Biochemist: What are we starting from?

Structural biologist: The target is a DNA breaking-rejoining protein from Hyphomicrobiales, or possibly one domain of it: MKRSMSRAAVCVLLAWLPSAAGAQKTQTVRFPAGPTGTTIEASVTGDSYADYKLAVRSGQVMRVTLDPETVYFNILPPGSEGEAIFIGSMEGGSFSGTLSMDGIYTIRVYQMGAAADEGRTRGFTIDVGVK

The starting design is an 81-residue minibinder with four helices: MTEMEKELLKFVKKMKKADPYEMVELFLKMLEKIKNDPSLTKEEKLTYMKQALAVMKHRQGGTIPLIVFKEYKKIMSEVAQ

All structures and effects here come from a prediction model, and real binding may differ.

Biochemist: How does it sit?

Structural biologist: The binder's loop between helices 3 and 4 lies across target strands, hydrogen bonding to Asn74 and Arg108. Binder Ile64 and Leu66 pair their backbones with the target's Gly82 to Ala84 loop. Helix 2 meets target Ser89, Met90 and Met112, while Arg59 in helix 3 forms a salt bridge with target Asp117. Helices 1 and 3 also touch the target's hydrophobic N-terminal stretch.

Biochemist: What does Thr63 to Ser do in that binder loop?

Structural biologist: The threonine hydrogen bonds to target Asn74 and rests against Leu76. The mutation is predicted to be beneficial and becomes the baseline. Serine keeps the hydrogen bond and nestles against Asn74 instead of Leu76, while the backbone bond to target Arg108 moves from binder Gly61 to Gly62. Shedding a methyl group may let the loop settle more comfortably.

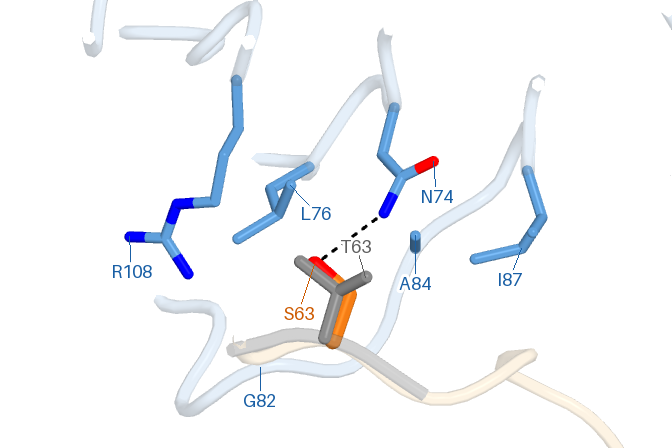
Thr63 to Ser near target Asn74, Leu76 and Arg108, with the old side chain gray, the new one orange and target residues blue. Here and below, any dashes link polar atoms that lie close in one sampled model; only those that persist from model to model count as bonds in the text.

Biochemist: And Tyr48 to Phe, in helix 3?

Structural biologist: Tyr48 leans on target Met5. The swap is predicted to be neutral, so the baseline stands. Phenylalanine finds no lasting contact, and binder Glu5 leaves target Ala9, suggesting that neither contact contributes much.

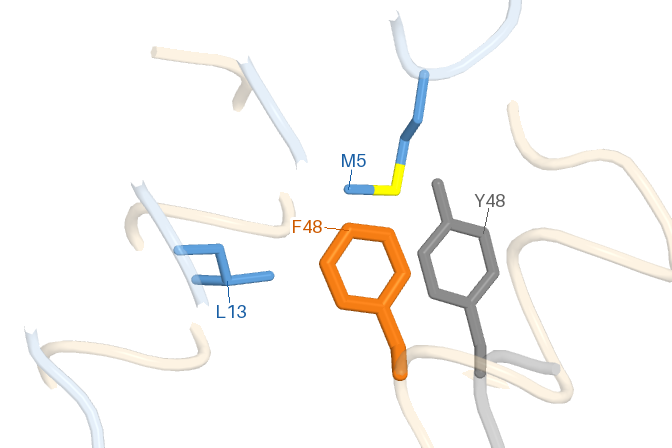
Tyr48 to Phe, with target Met5 and Leu13.

Biochemist: What about Val55 to Thr, along the same helix?

Structural biologist: In this baseline, the valine has no consistent partner on the target. Computed binding stays about level, and valine remains. Threonine only grazes target Leu17, so its added hydroxyl seems to have little to do.

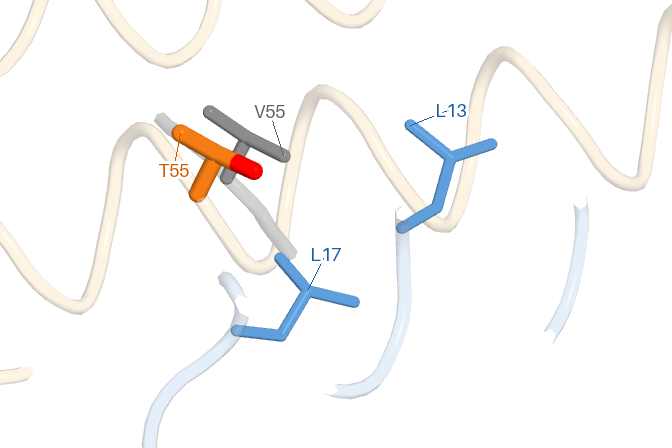
Val55 to Thr, with target Leu13 and Leu17.

Biochemist: How does Tyr21 to Arg fare in helix 2?

Structural biologist: The tyrosine lies against target Met90 and hydrogen bonds to its backbone. The mutation is predicted to be deleterious and is dropped. Arginine holds neither contact, although binder Pro65 now reaches Met90. A rigid ring with a hydroxyl probably serves methionine's greasy side chain and polar backbone together, which a flexible, charged chain does poorly.

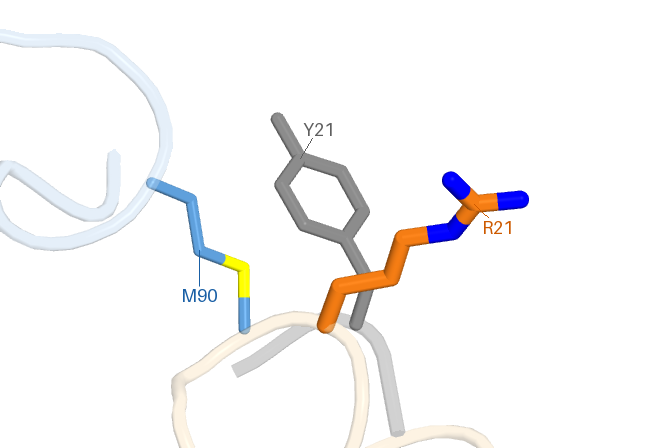
Tyr21 to Arg beside target Met90.

Biochemist: Suppose we take Tyr48 to Trp.

Structural biologist: That again replaces the ring touching target Met5. It is predicted to be tolerated, without displacing the baseline. Tryptophan covers both Met5 and Ala9 of the target, but extra surface here apparently earns little.

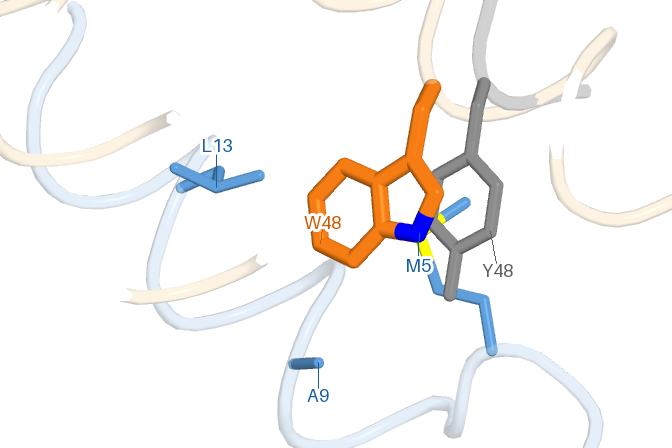
Tyr48 to Trp, with target Met5, Ala9 and Leu13.

Biochemist: What happens with Lys57 to Ala?

Structural biologist: This helix 3 lysine hydrogen bonds to the backbone of target Glu81. Computed binding goes down, so we keep the baseline. Alanine makes no stable contact, and the binder's new links, a Lys73 salt bridge to target Glu81 and a Gly61 backbone bond to target Arg108, do not make up the difference. A methyl group is probably too short to reach the target loop.

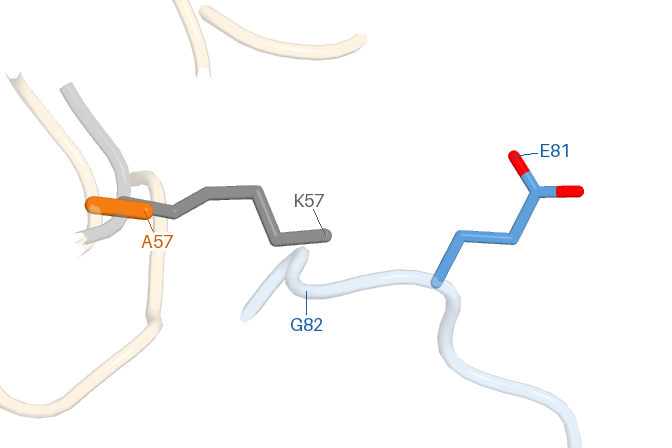
Lys57 to Ala, with target Glu81 and Gly82.

Biochemist: And Ile64 to His, in the binder loop?

Structural biologist: Ile64 makes backbone-to-backbone hydrogen bonds with target Gly82 and Ala84. The variant ranks far lower and is set aside. Those bonds survive, and histidine adds contact with target Gly82 and Glu83, so the contacts alone don't explain the drop. Perhaps a flat, polar ring fits this spot poorly or supports the loop less well than a branched hydrocarbon.

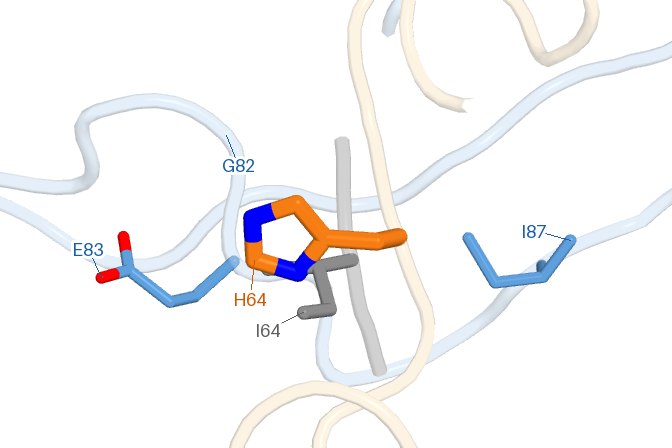
Ile64 to His, with target Gly82, Glu83 and Ile87.

Biochemist: Over in helix 1, what does Glu5 to Asp do?

Structural biologist: The glutamate hydrogen bonds to target Ser6 and touches Ala9. Shortening it is predicted to be neutral, and the baseline holds. Aspartate keeps neither interaction, which suggests that both are dispensable.

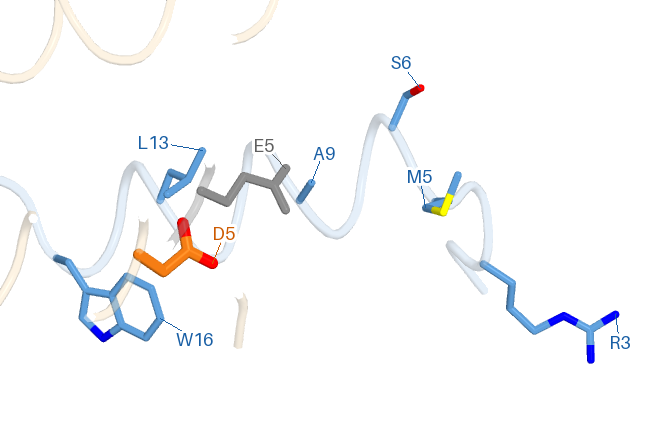
Glu5 to Asp, with target residues including Ser6 and Ala9.

Biochemist: How about Met23 to Ile?

Structural biologist: Met23, in helix 2, sits against target Met112. The variant ranks about the same and is not adopted. Isoleucine merely brushes Met112, so a shorter hydrophobic residue seems adequate even with a looser fit.

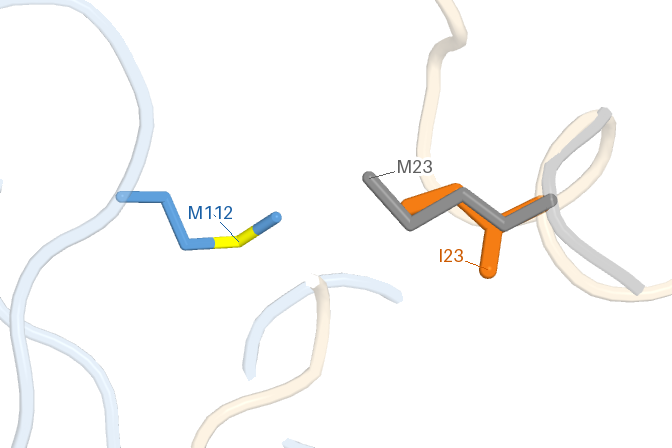
Met23 to Ile beside target Met112.

Biochemist: What if we put in a charge, with Tyr48 to Glu?

Structural biologist: The tyrosine's partner is still target Met5. Computed binding hardly moves, and tyrosine stays. Glutamate also lies against Met5. With phenylalanine, tryptophan and an acid all accepted, this position appears to ask little of its side chain.

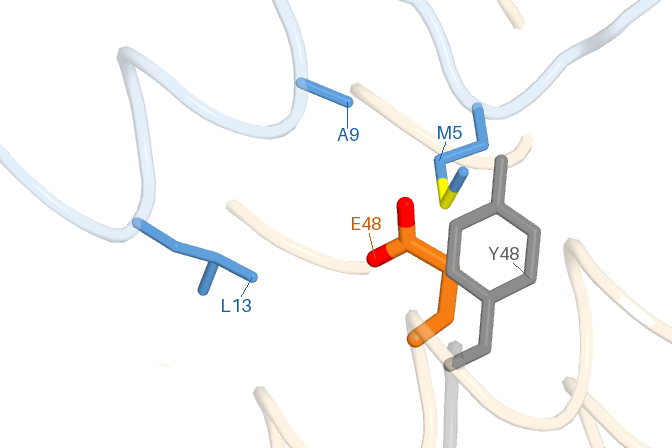
Tyr48 to Glu, with target Met5, Ala9 and Leu13.

Biochemist: And Phe69 to Asp, in helix 4?

Structural biologist: The ring rests on target Glu83. This mutation is predicted to be damaging and is not kept. Aspartate still touches Glu83, but puts negative charge beside negative charge. Repulsion and the loss of the ring's broad surface are the likely costs. The variant ranks lower despite added contacts elsewhere, including binder Leu66 with target Ile85.

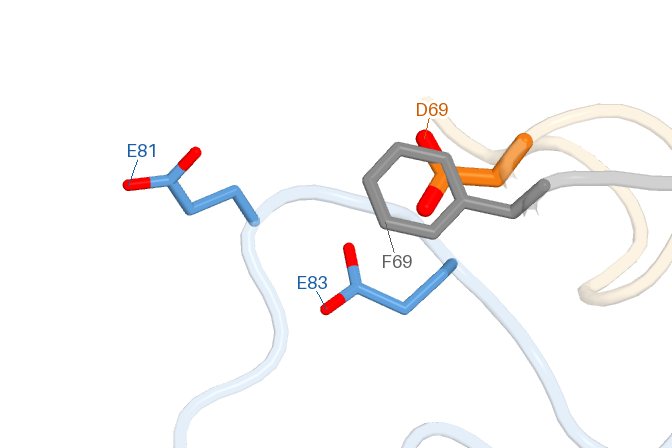
Phe69 to Asp, with target Glu81 and Glu83.

Biochemist: What comes of Leu9 to Met?

Structural biologist: In the baseline, this helix 1 leucine touches target Val12. The change is predicted to be tolerated, with no gain to carry forward. Methionine has no settled partner, another hint that helix 1 supplies little of the grip.

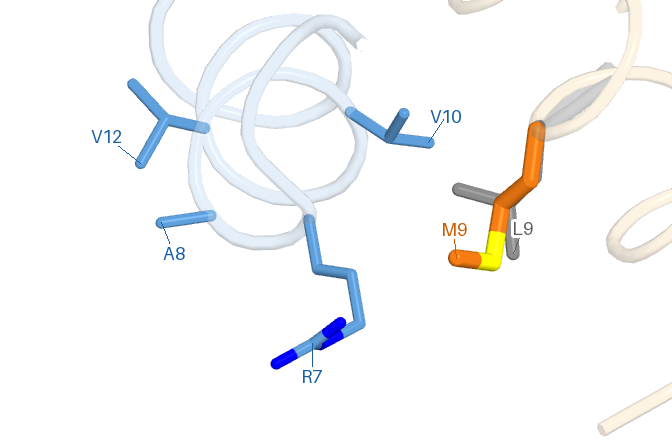
Leu9 to Met, with target Arg7, Ala8, Val10 and Val12.

Biochemist: What about Lys57 to Met?

Structural biologist: That replaces the lysine bonded to the backbone of target Glu81. It is predicted to be advantageous, and Met57 joins Ser63 in the baseline. Methionine gives up the hydrogen bond and lies against target Gly82. Taken with the alanine result, this suggests that reach matters more than charge. A long nonpolar chain can cover the exposed backbone at glycine without the cost of stripping water from an amino group.

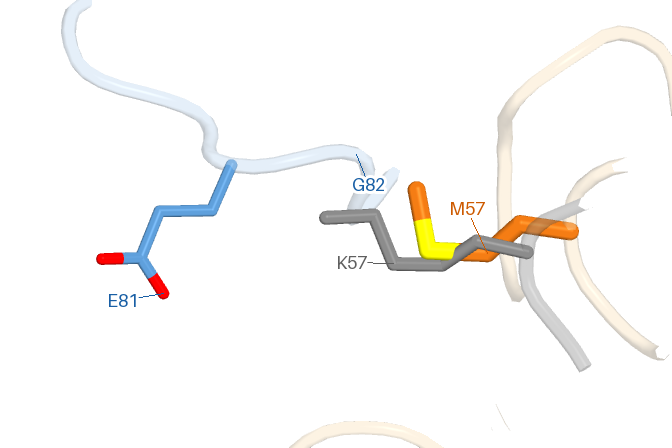
Lys57 to Met, with target Glu81 and Gly82.

Biochemist: And Met15 to Leu, in helix 1?

Structural biologist: Met15 has no regular contact with the target. The variant ranks about level with the baseline, which is retained. Leucine also stays clear of the target, as might be expected of a conservative swap away from the interface. Binder Gln60 loses a hydrogen bond to target Ser89 at no evident cost.

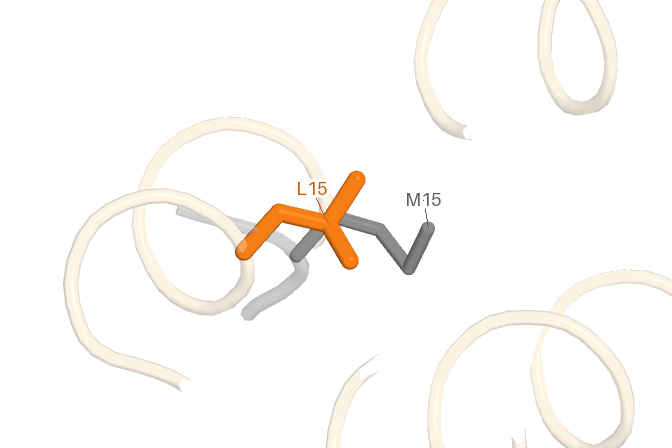
Met15 to Leu, with no target residue close enough to be drawn.

Biochemist: How does His58 to Lys turn out?

Structural biologist: The histidine, in helix 3, touches target Pro18 and Asp47. The mutation is predicted to be neutral, so histidine stays. Lysine forms a salt bridge with Asp47 and touches target Leu17, while binder Tyr48 loses a contact with target Leu13. If water competes for the charges, the bridge may be worth no more than what it replaces.

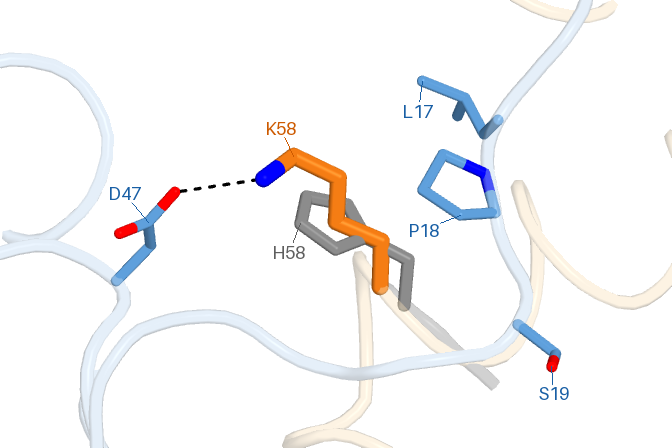
His58 to Lys, with target Leu17, Pro18, Ser19 and Asp47.

Biochemist: What does Pro20 to Phe do in helix 2?

Structural biologist: The proline tucks against target Ser89 and Met90. Computed binding goes down sharply, and the mutation is discarded. Phenylalanine retains only Met90. Nearby, binder Tyr21 loses its hydrogen bond to that residue's backbone, and binder Met23 leaves target Met112. The bulky ring probably pushes the helix off its seat, and proline's rigidity may be missed too.

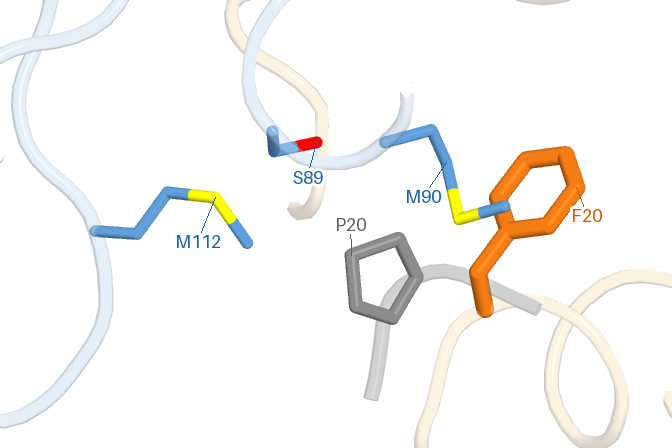
Pro20 to Phe, with target Ser89, Met90 and Met112.

Biochemist: And Val55 to Met?

Structural biologist: In the current baseline, the valine touches target Leu17. Computed binding is essentially unchanged, so valine is kept. Methionine reaches target Trp16 as well, but binder Leu8 and Tyr48 leave target Leu13, and binder Met57 leaves target Gly82. Gains and losses may cancel, or, as threonine suggested, the position may simply matter little.

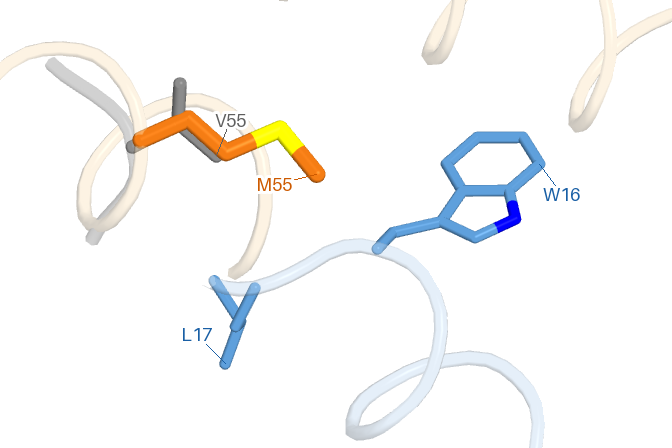
Val55 to Met, with target Trp16 and Leu17.

Biochemist: What about Gly62 to Glu, in the binder loop?

Structural biologist: The glycine's backbone hydrogen bonds to target Arg108. The variant ranks higher and becomes the baseline. Glutamate keeps that bond and lays its side chain against target Tyr49. Binder Gly61 also bonds to Arg108, and binder Gln60 gains target Tyr110 while giving up Ser89. Added packing and a less floppy loop could explain the gain, though no salt bridge appears. Binder Met57 loses target Gly82, so that contact may not be the whole reason methionine helps.

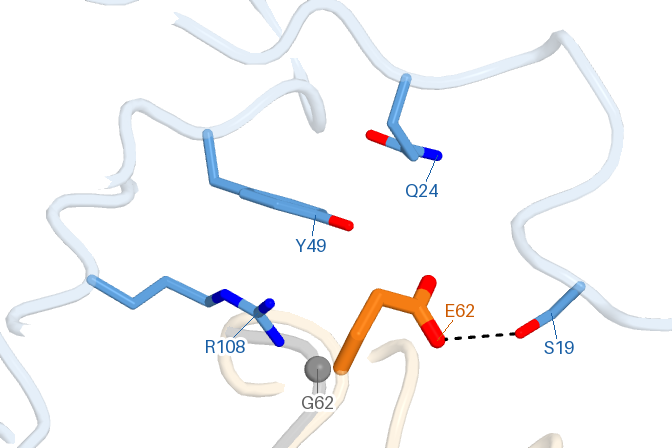
Gly62 to Glu, with target Ser19, Gln24, Tyr49 and Arg108.

Biochemist: Which design comes out best overall?

Structural biologist: The one carrying Thr63 to Ser, Lys57 to Met and Gly62 to Glu. It ranks far higher than the start, and its interface is predicted with confidence: MTEMEKELLKFVKKMKKADPYEMVELFLKMLEKIKNDPSLTKEEKLTYMKQALAVMMHRQGESIPLIVFKEYKKIMSEVAQ

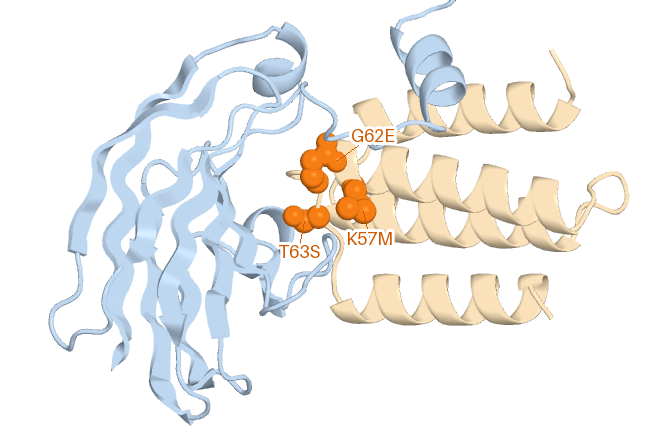
The whole final complex, with the target pale blue, the binder pale orange and side chains that differ from the start as orange spheres.

Biochemist: So what does this target want from a binder?

Structural biologist: The predictions favor an interface centered on binder residues 60 to 66, with backbone hydrogen bonds to target Asn74, Arg108, Gly82 and Ala84. Within that stretch they prefer glutamate at 62 against target Tyr49, a small hydroxyl at 63 for Asn74, and isoleucine over histidine at 64. On the flanks they favor a long, uncharged chain at 57, phenylalanine at 69 over target Glu83, and compact Pro20 with aromatic Tyr21 at target Met90. Binder Arg59 keeps its salt bridge to target Asp117, although no variant tests it.

Binder positions 5, 9, 15, 23, 48, 55 and 58 accept the substitutions tried, and extra contact with the target's N-terminal stretch brings no computed gain. The changes to avoid, by these predictions, are bulk at 20, arginine at 21, trimming 57 to alanine, histidine at 64 and a negative charge at 69 facing target Glu83.